Mutating a minibinder against a GIY-YIG nuclease family protein

The binder covered a largely acidic surface of a bacterial GIY-YIG nuclease family protein, where a strand, a loop and helical segments placed carboxylates around exposed hydrophobic side chains. All structures and binding effects here were computed, and none were measured.

Target sequence: MDRKEMIRQYKETPRPAGVFVVRHRPSGRSLLGSSPDAPAMLNRIRAQLRMRGHPNKELQRDWNGGGADQFDFEVVDLLDEFEGPDLDVAAELEELEAVWREELGVEGAASY

Starting binder, 93 residues: GLTIEELEELLEIVQEIKAFLIPVIYILGEQVAEAKENGDSEEEIEALKAQLKAVKHALYVAKPMEYLINKKIARLESGGSDDEDEDEAAAAQ

Predicted complex (target, then binder):
Amino acid sequence: MDRKEMIRQYKETPRPAGVFVVRHRPSGRSLLGSSPDAPAMLNRIRAQLRMRGHPNKELQRDWNGGGADQFDFEVVDLLDEFEGPDLDVAAELEELEAVWREELGVEGAASY
Amino acid sequence: GLTIEELEELLEIVQEIKAFLIPVIYILGEQVAEAKENGDSEEEIEALKAQLKAVKHALYVAKPMEYLINKKIARLESGGSDDEDEDEAAAAQ
């Protein structure tokens, strides 16, 4: 594959698959995850918290107590799509998420 | 902590690593596809896939490193000191 084709494939495959973080600023706790559509997943989480229906009880409790202004919702990374016959988006997202979780330290007490 | 100049040097290194890894990933992906099309052995195909996986992993590590370096530079440029990103215990005092 020549250089022009590599650049074209990189530019022409927009992907919302990525890693996201919901961060509670006062406690320093975060919910980190990945999704084939990270912006949509963040919207879903926000809606769940507004309706008091998010499955993570500690996250829901902190949301109820402090409100939306205490939280940051961020897509921190998008999966690079490298065309290939065997691209496994779910497996790549799982690996990307694990690296981000480790590097940001979203584990144990720092995690929801 | 690191100075802005030191952080900018680290950022350049990380960016150079990323710029190197992306073409390598494309080349290895092509080699996997060619090996499959040519009917190469399962062992040869799996060896190429392992190389591709290792290079992708390096890229995946470089991404949060770049993110954290940029966050730190932005904080220092705004006149801030270390905060919840790196010095949570000190910030919590």

The binder's second helix made most of the contacts, while its first reached target F82 and its third reached target R23. Each step mutated the template, meaning the best design up to that point.

Step 1 made L59Y/A89F. Binder L59, in the second helix, lay against target F82, and A89, in the third, had no lasting contact. The prediction flagged a possible affinity gain, and this became the template. In a shifted pose, Y59 kept F82 and hydrogen-bonded to target D80, while F89 covered target V21, R23 and L104. The polar bond, the added burial or both could have helped.

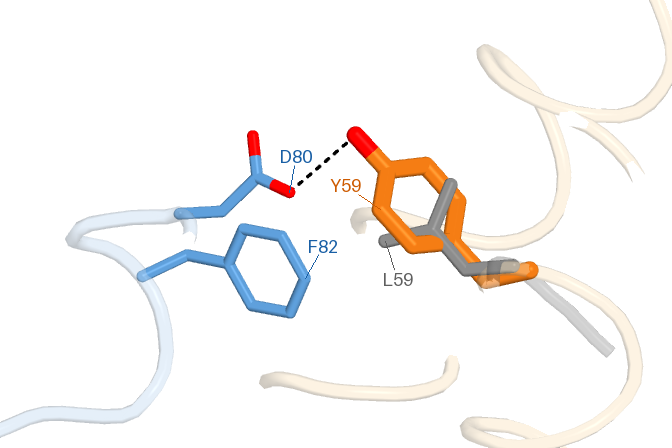
L59Y beside target D80 and F82, with the old side chain gray, the new one orange and target residues blue. Only one of the repeated predictions is pictured each time, with dashes for its possible hydrogen bonds; some don't hold up in repeat predictions, and the text doesn't count them.

Step 2 made I25V/Q93D. Binder I25, in the first helix, touched target F82, and the terminal Q93 only grazed the target. The complex was predicted to form about as readily, and the template stayed. V25 still reached F82, suggesting that the smaller side chain sufficed, and D93 found no steady partner.

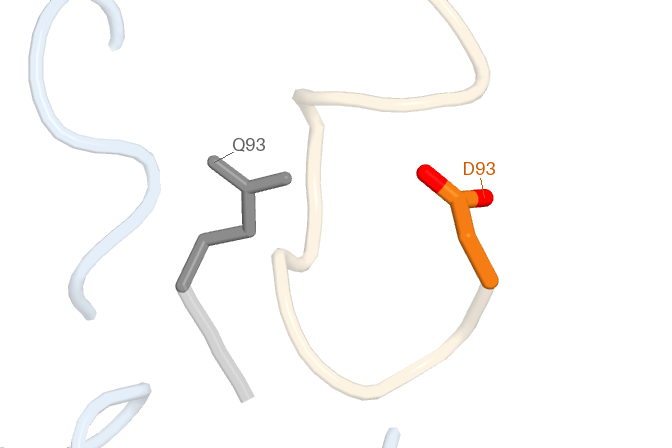
Q93D, with the old binder laid onto the new pose and no target residue near enough to draw.

Step 3 made V61L/P64M/Q93W. In the second helix, V61 met target V99 and P64 met target W100 and E103, while Q93 was nearly free. The modelled grip was far worse, and the mutations were dropped. L61 and M64 kept those partners and W93 reached target V21, R23 and L104, but binder K63 and Y67 lost packing. Extra bulk may have displaced these neighbors.

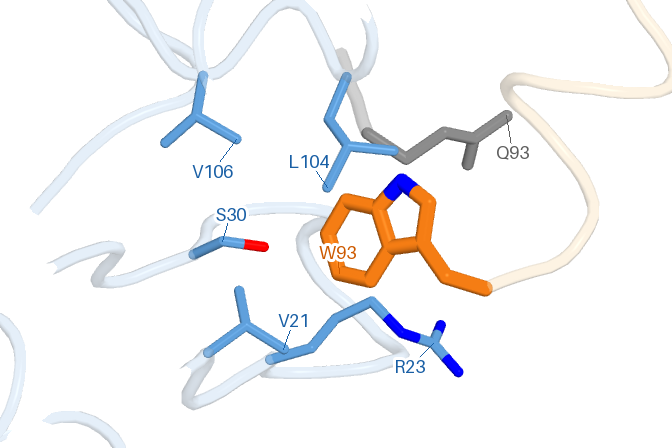
Q93W near target V21, R23 and L104, with the old binder laid onto the new pose.

Step 4 made I25F/P64L, at the contacts with target F82 and with target W100 and E103. The flag was for a large predicted affinity loss, so the template stood. Both new residues kept their partners, but the pose moved and binder Y26, K63 and Y67 lost packing. Either enlargement could have disturbed the fit.

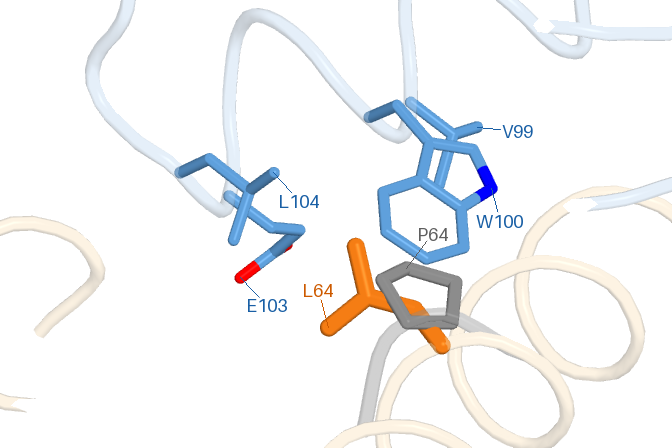
P64L among target V99, W100, E103 and L104.

Step 5 made I25M/V61L/F89Q. I25 had touched target F82, V61 target V99, and F89 target V21, R23 and L104. The complex was expected to form less readily, and the variant was set aside. M25 kept F82 and L61 added target E103, but Q89 held nothing steadily. Losing the aromatic contact was a plausible cause, though it was not isolated.

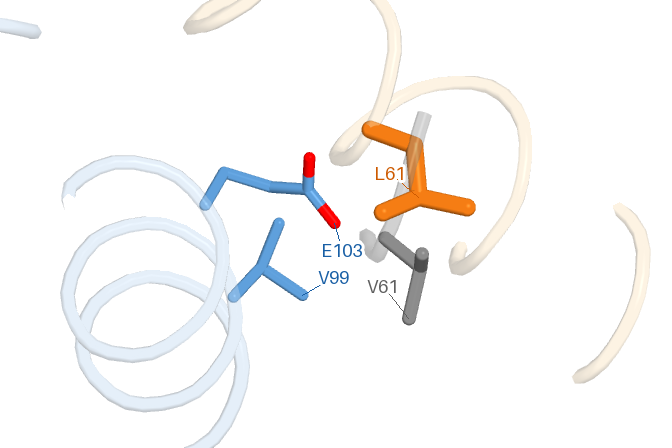
V61L beside target V99 and E103.

Step 6 made Y60R/P64V/M65H in the second helix. Y60 had hydrogen-bonded to target E92 and lain over E95, L96 and V99; P64 met target W100 and E103, and M65 had no steady partner. The binder was predicted to grip better and became the template. R60 formed salt bridges with target E83, E92 and E95 while still covering L96 and V99. V64 added target L104, and H65 hydrogen-bonded to target E103. Arginine seemed suited to an acidic cluster beside a nonpolar patch, although all three mutations could have contributed.

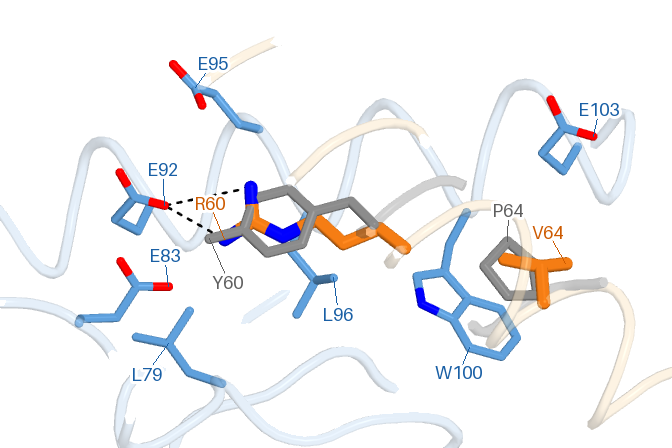
Y60R and P64V with target E83, E92, E95, L96, W100 and E103.

Step 7 made V64I/Y67N. V64 had rested on target W100, E103 and L104, and Y67, a turn further along, had hydrogen-bonded to target E74 and covered V76 and W100. A large possible affinity loss was flagged, and the pair was discarded. The pose shifted, I64 traded target L104 for V99, and N67 kept only W100. Asparagine was probably too short to span the tyrosine's site.

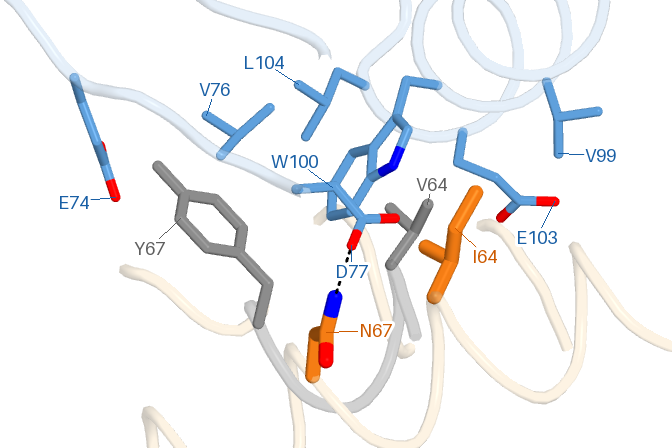
V64I and Y67N with target E74, V76, V99, W100 and L104.

Step 8 made Y26F/V64Y. Y26, in the first helix, had touched target F82, and V64 the target patch around W100. The modelled complex formed less readily, leaving the template unchanged. F26 kept F82 and Y64 bonded to the backbone of target E103, but the pose moved and binder V61, H65 and L68 lost contacts. The large ring at 64 may have pushed them away.

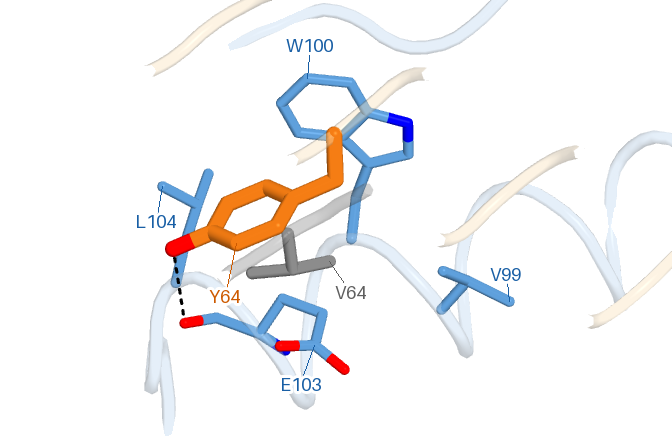
V64Y among target V99, W100, E103 and L104.

Step 9 made Y59T/R60E. Y59 had leaned on target F82, and R60 had paired with target E83, E92 and E95. The predicted grip weakened, and neither mutation was kept. In a shifted pose, T59 lost steady contact, and E60 hydrogen-bonded to target W100 but sat near target D77 without the salt bridges. Charge repulsion and lost packing were both likely costs.

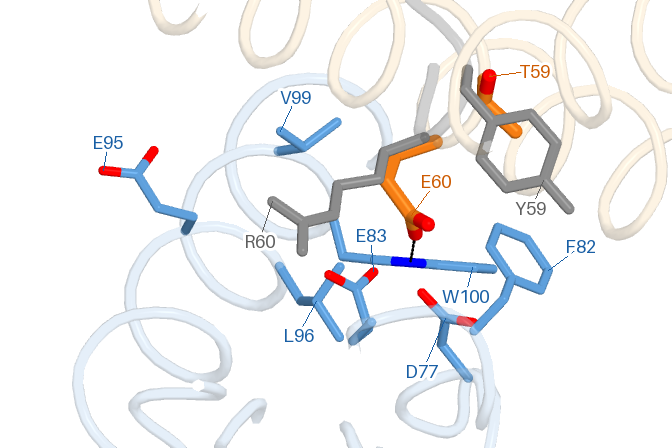
R60E and Y59T with target D77, F82, E83, E95 and W100.

Step 10 made K63L/L68M in the second helix. K63 had formed salt bridges with target D77 and D80, and L68 had touched target L104. The computation flagged a possible affinity loss, and the template remained. The pose shifted, with M68 still on L104 and L63 only brushing the target. Leucine could not pair with the aspartates, which probably mattered more.

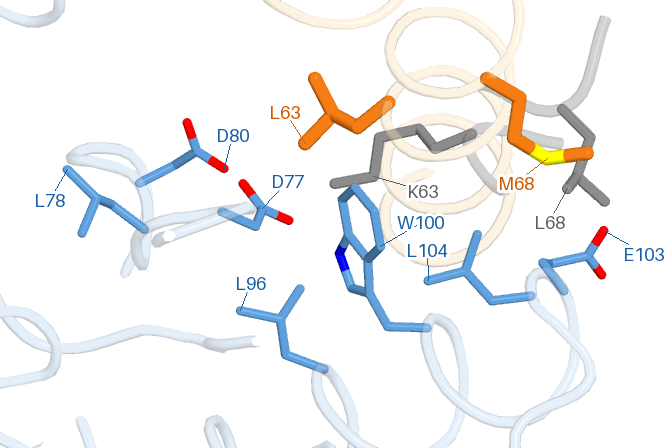
K63L and L68M with target D77, D80, W100 and L104.

Step 11 made K53R/Y59D, also in the second helix. K53 had paired with target E95, and Y59 had covered target F82. The complex was predicted to form much less readily, and the pair was dropped. R53 hardly reached E95, D59 had no steady contact, and binder Y26 and R60 lost target F82 and E83, respectively. A carboxylate likely suited neither the target's ring nor nearby D80.

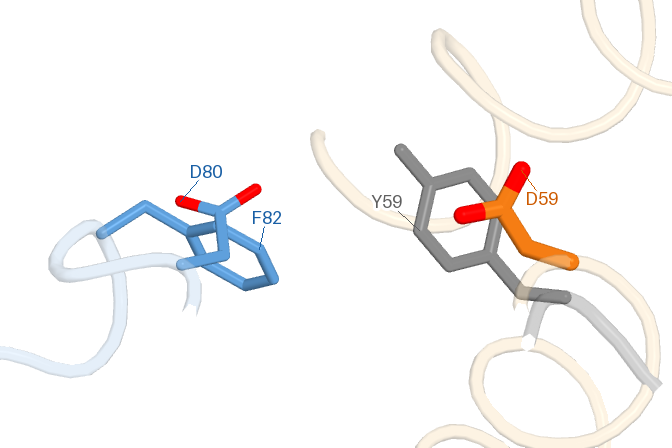
Y59D beside target D80 and F82.

Step 12 made Y26W/K56Q/V61I. Y26 had touched target F82, K56 in the second helix had bridged to target E83 and E92, and V61 had met target E103. The binder gripped worse in the model and was not carried forward. W26 and I61 kept their partners, whereas Q56 only skimmed E83, pointing to the lost charge as the likely cost.

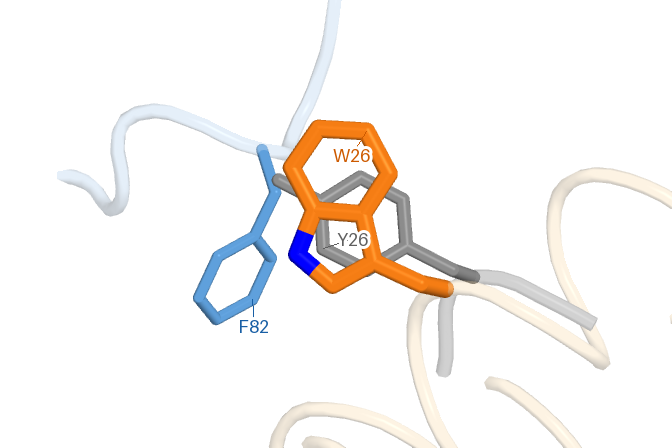
Y26W beside target F82.

Step 13 made H65R/Y67H. H65 had hydrogen-bonded to target E103, and Y67 had spanned target E74, V76 and W100. A predicted affinity loss was flagged, so the template stayed. R65 gained a salt bridge with E103, while H67 bonded to target D77 and kept W100 but left E74 and V76. The new polar contacts apparently did not replace the tyrosine's reach.

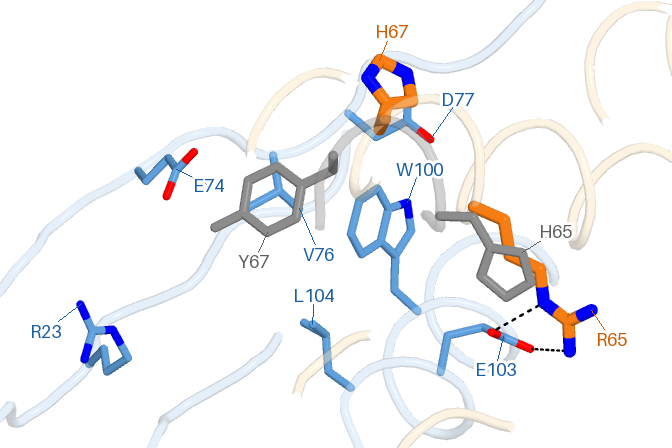
Y67H and H65R with target E74, V76, D77, W100 and E103.

Step 14 made Y26K/A33K in the first helix. Y26 had rested on target F82, and A33 had no lasting contact. The complex was computed to form more readily, and this became the template. K26 still lay on F82, K33 found no steady partner, and binder K63 regained a hydrogen bond to the backbone of target L78. The contacts explained little, though added positive charge may have favored the acidic surface.

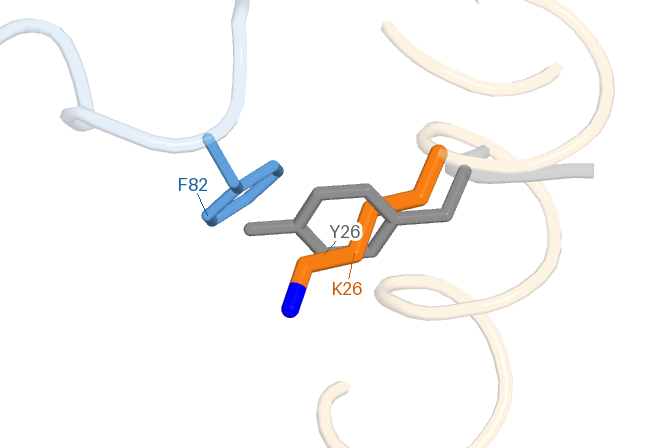
Y26K beside target F82.

Step 15 made Y59L/R60I. Y59 had engaged target D80 and F82, and R60 the target's glutamate cluster. The expected grip was worse, and the template was retained. The pose shifted, L59 made only glancing contact, and I60 kept target L96 and V99 without salt bridges. Nonpolar packing alone seemed insufficient at this pair of positions.

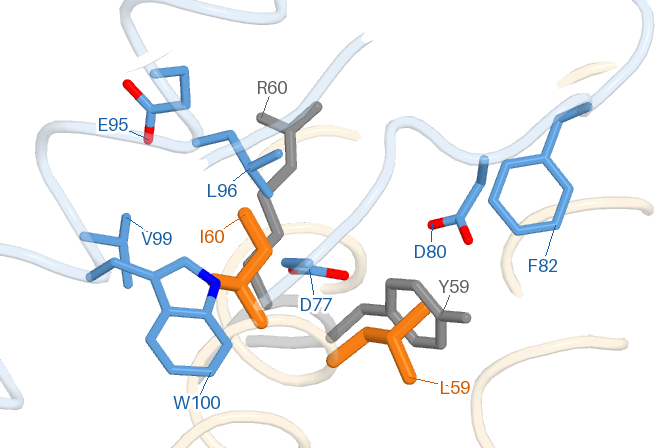
R60I and Y59L with target D80, F82, E95, L96 and V99.

Step 16 made E88D/A91V in the third helix, where neither old residue had a steady contact. The prediction flagged a possible no-op for affinity, and the template stayed. D88 formed a salt bridge and a backbone hydrogen bond with target R23, while V91 remained free. These peripheral bonds may have been too exposed to add much.

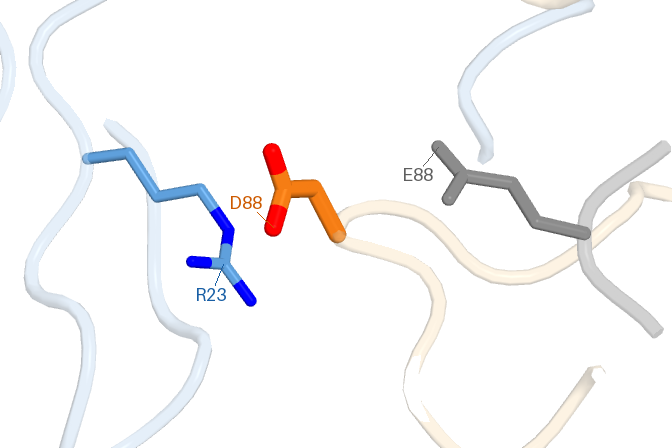
E88D beside target R23, with the old binder laid onto the new pose.

Step 17 made V64H/A92N. V64 had sat on target W100, E103 and L104, and A92, in the third helix, had no steady partner. The complex was predicted to form far less readily, and the pair was discarded. The binder could not be placed reliably, so no contacts explained the result, although a bulkier, polar residue at 64 was a reasonable suspect.

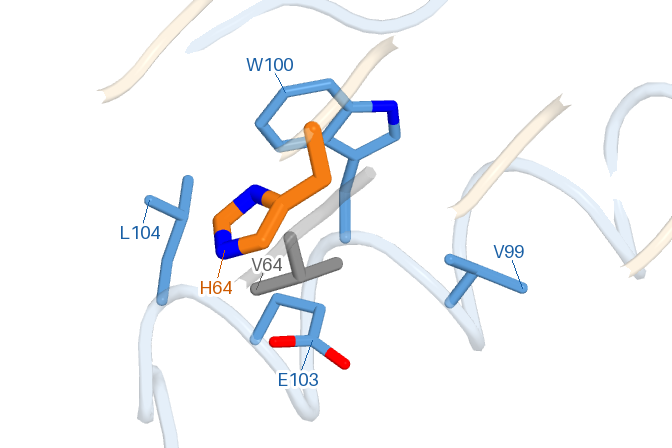
V64H with target V99, W100, E103 and L104.

The best design was the template from step 14, carrying Y26K/A33K/L59Y/Y60R/P64V/M65H/A89F. It was predicted to bind far better than the start, with a confidently modelled interface.

Final binder: GLTIEELEELLEIVQEIKAFLIPVIKILGEQVKEAKENGDSEEEIEALKAQLKAVKHAYRVAKVHEYLINKKIARLESGGSDDEDEDEFAAAQ

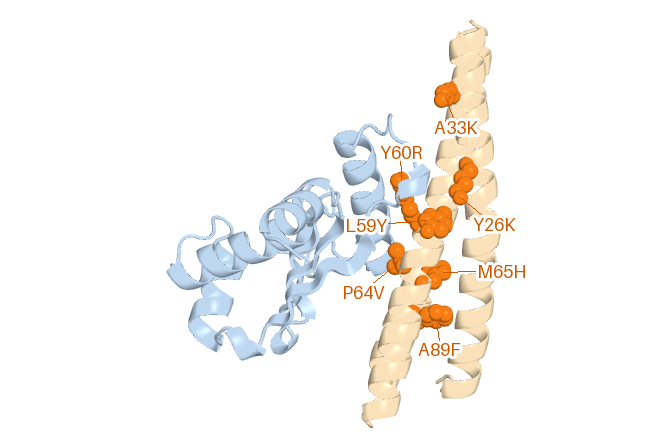
The final complex, with the target pale blue, the binder pale orange and side chains that differ from the start as orange spheres.

Since mutations always came in groups, the preferences at single positions remained inferences. The predictions favored a second helix that met the target's acids with long cationic side chains: binder K53, K56 and R60 toward target E83, E92 and E95, and binder K63 toward target D77 and D80. They favored tyrosine where packing and a hydrogen bond could be combined, at 59 against target F82 and D80, and at 67 across target E74, V76 and W100. A compact valine at 64 suited the patch around target W100, with binder L68 and probably F89 covering target L104. Binder I22, I25 and K26 gathered around target F82, with no ring needed at 26. The predictions argued against residues larger than valine at 64, acids at 59 or 60, shorter replacements for either tyrosine, and removal of the charge at 56, 60 or 63.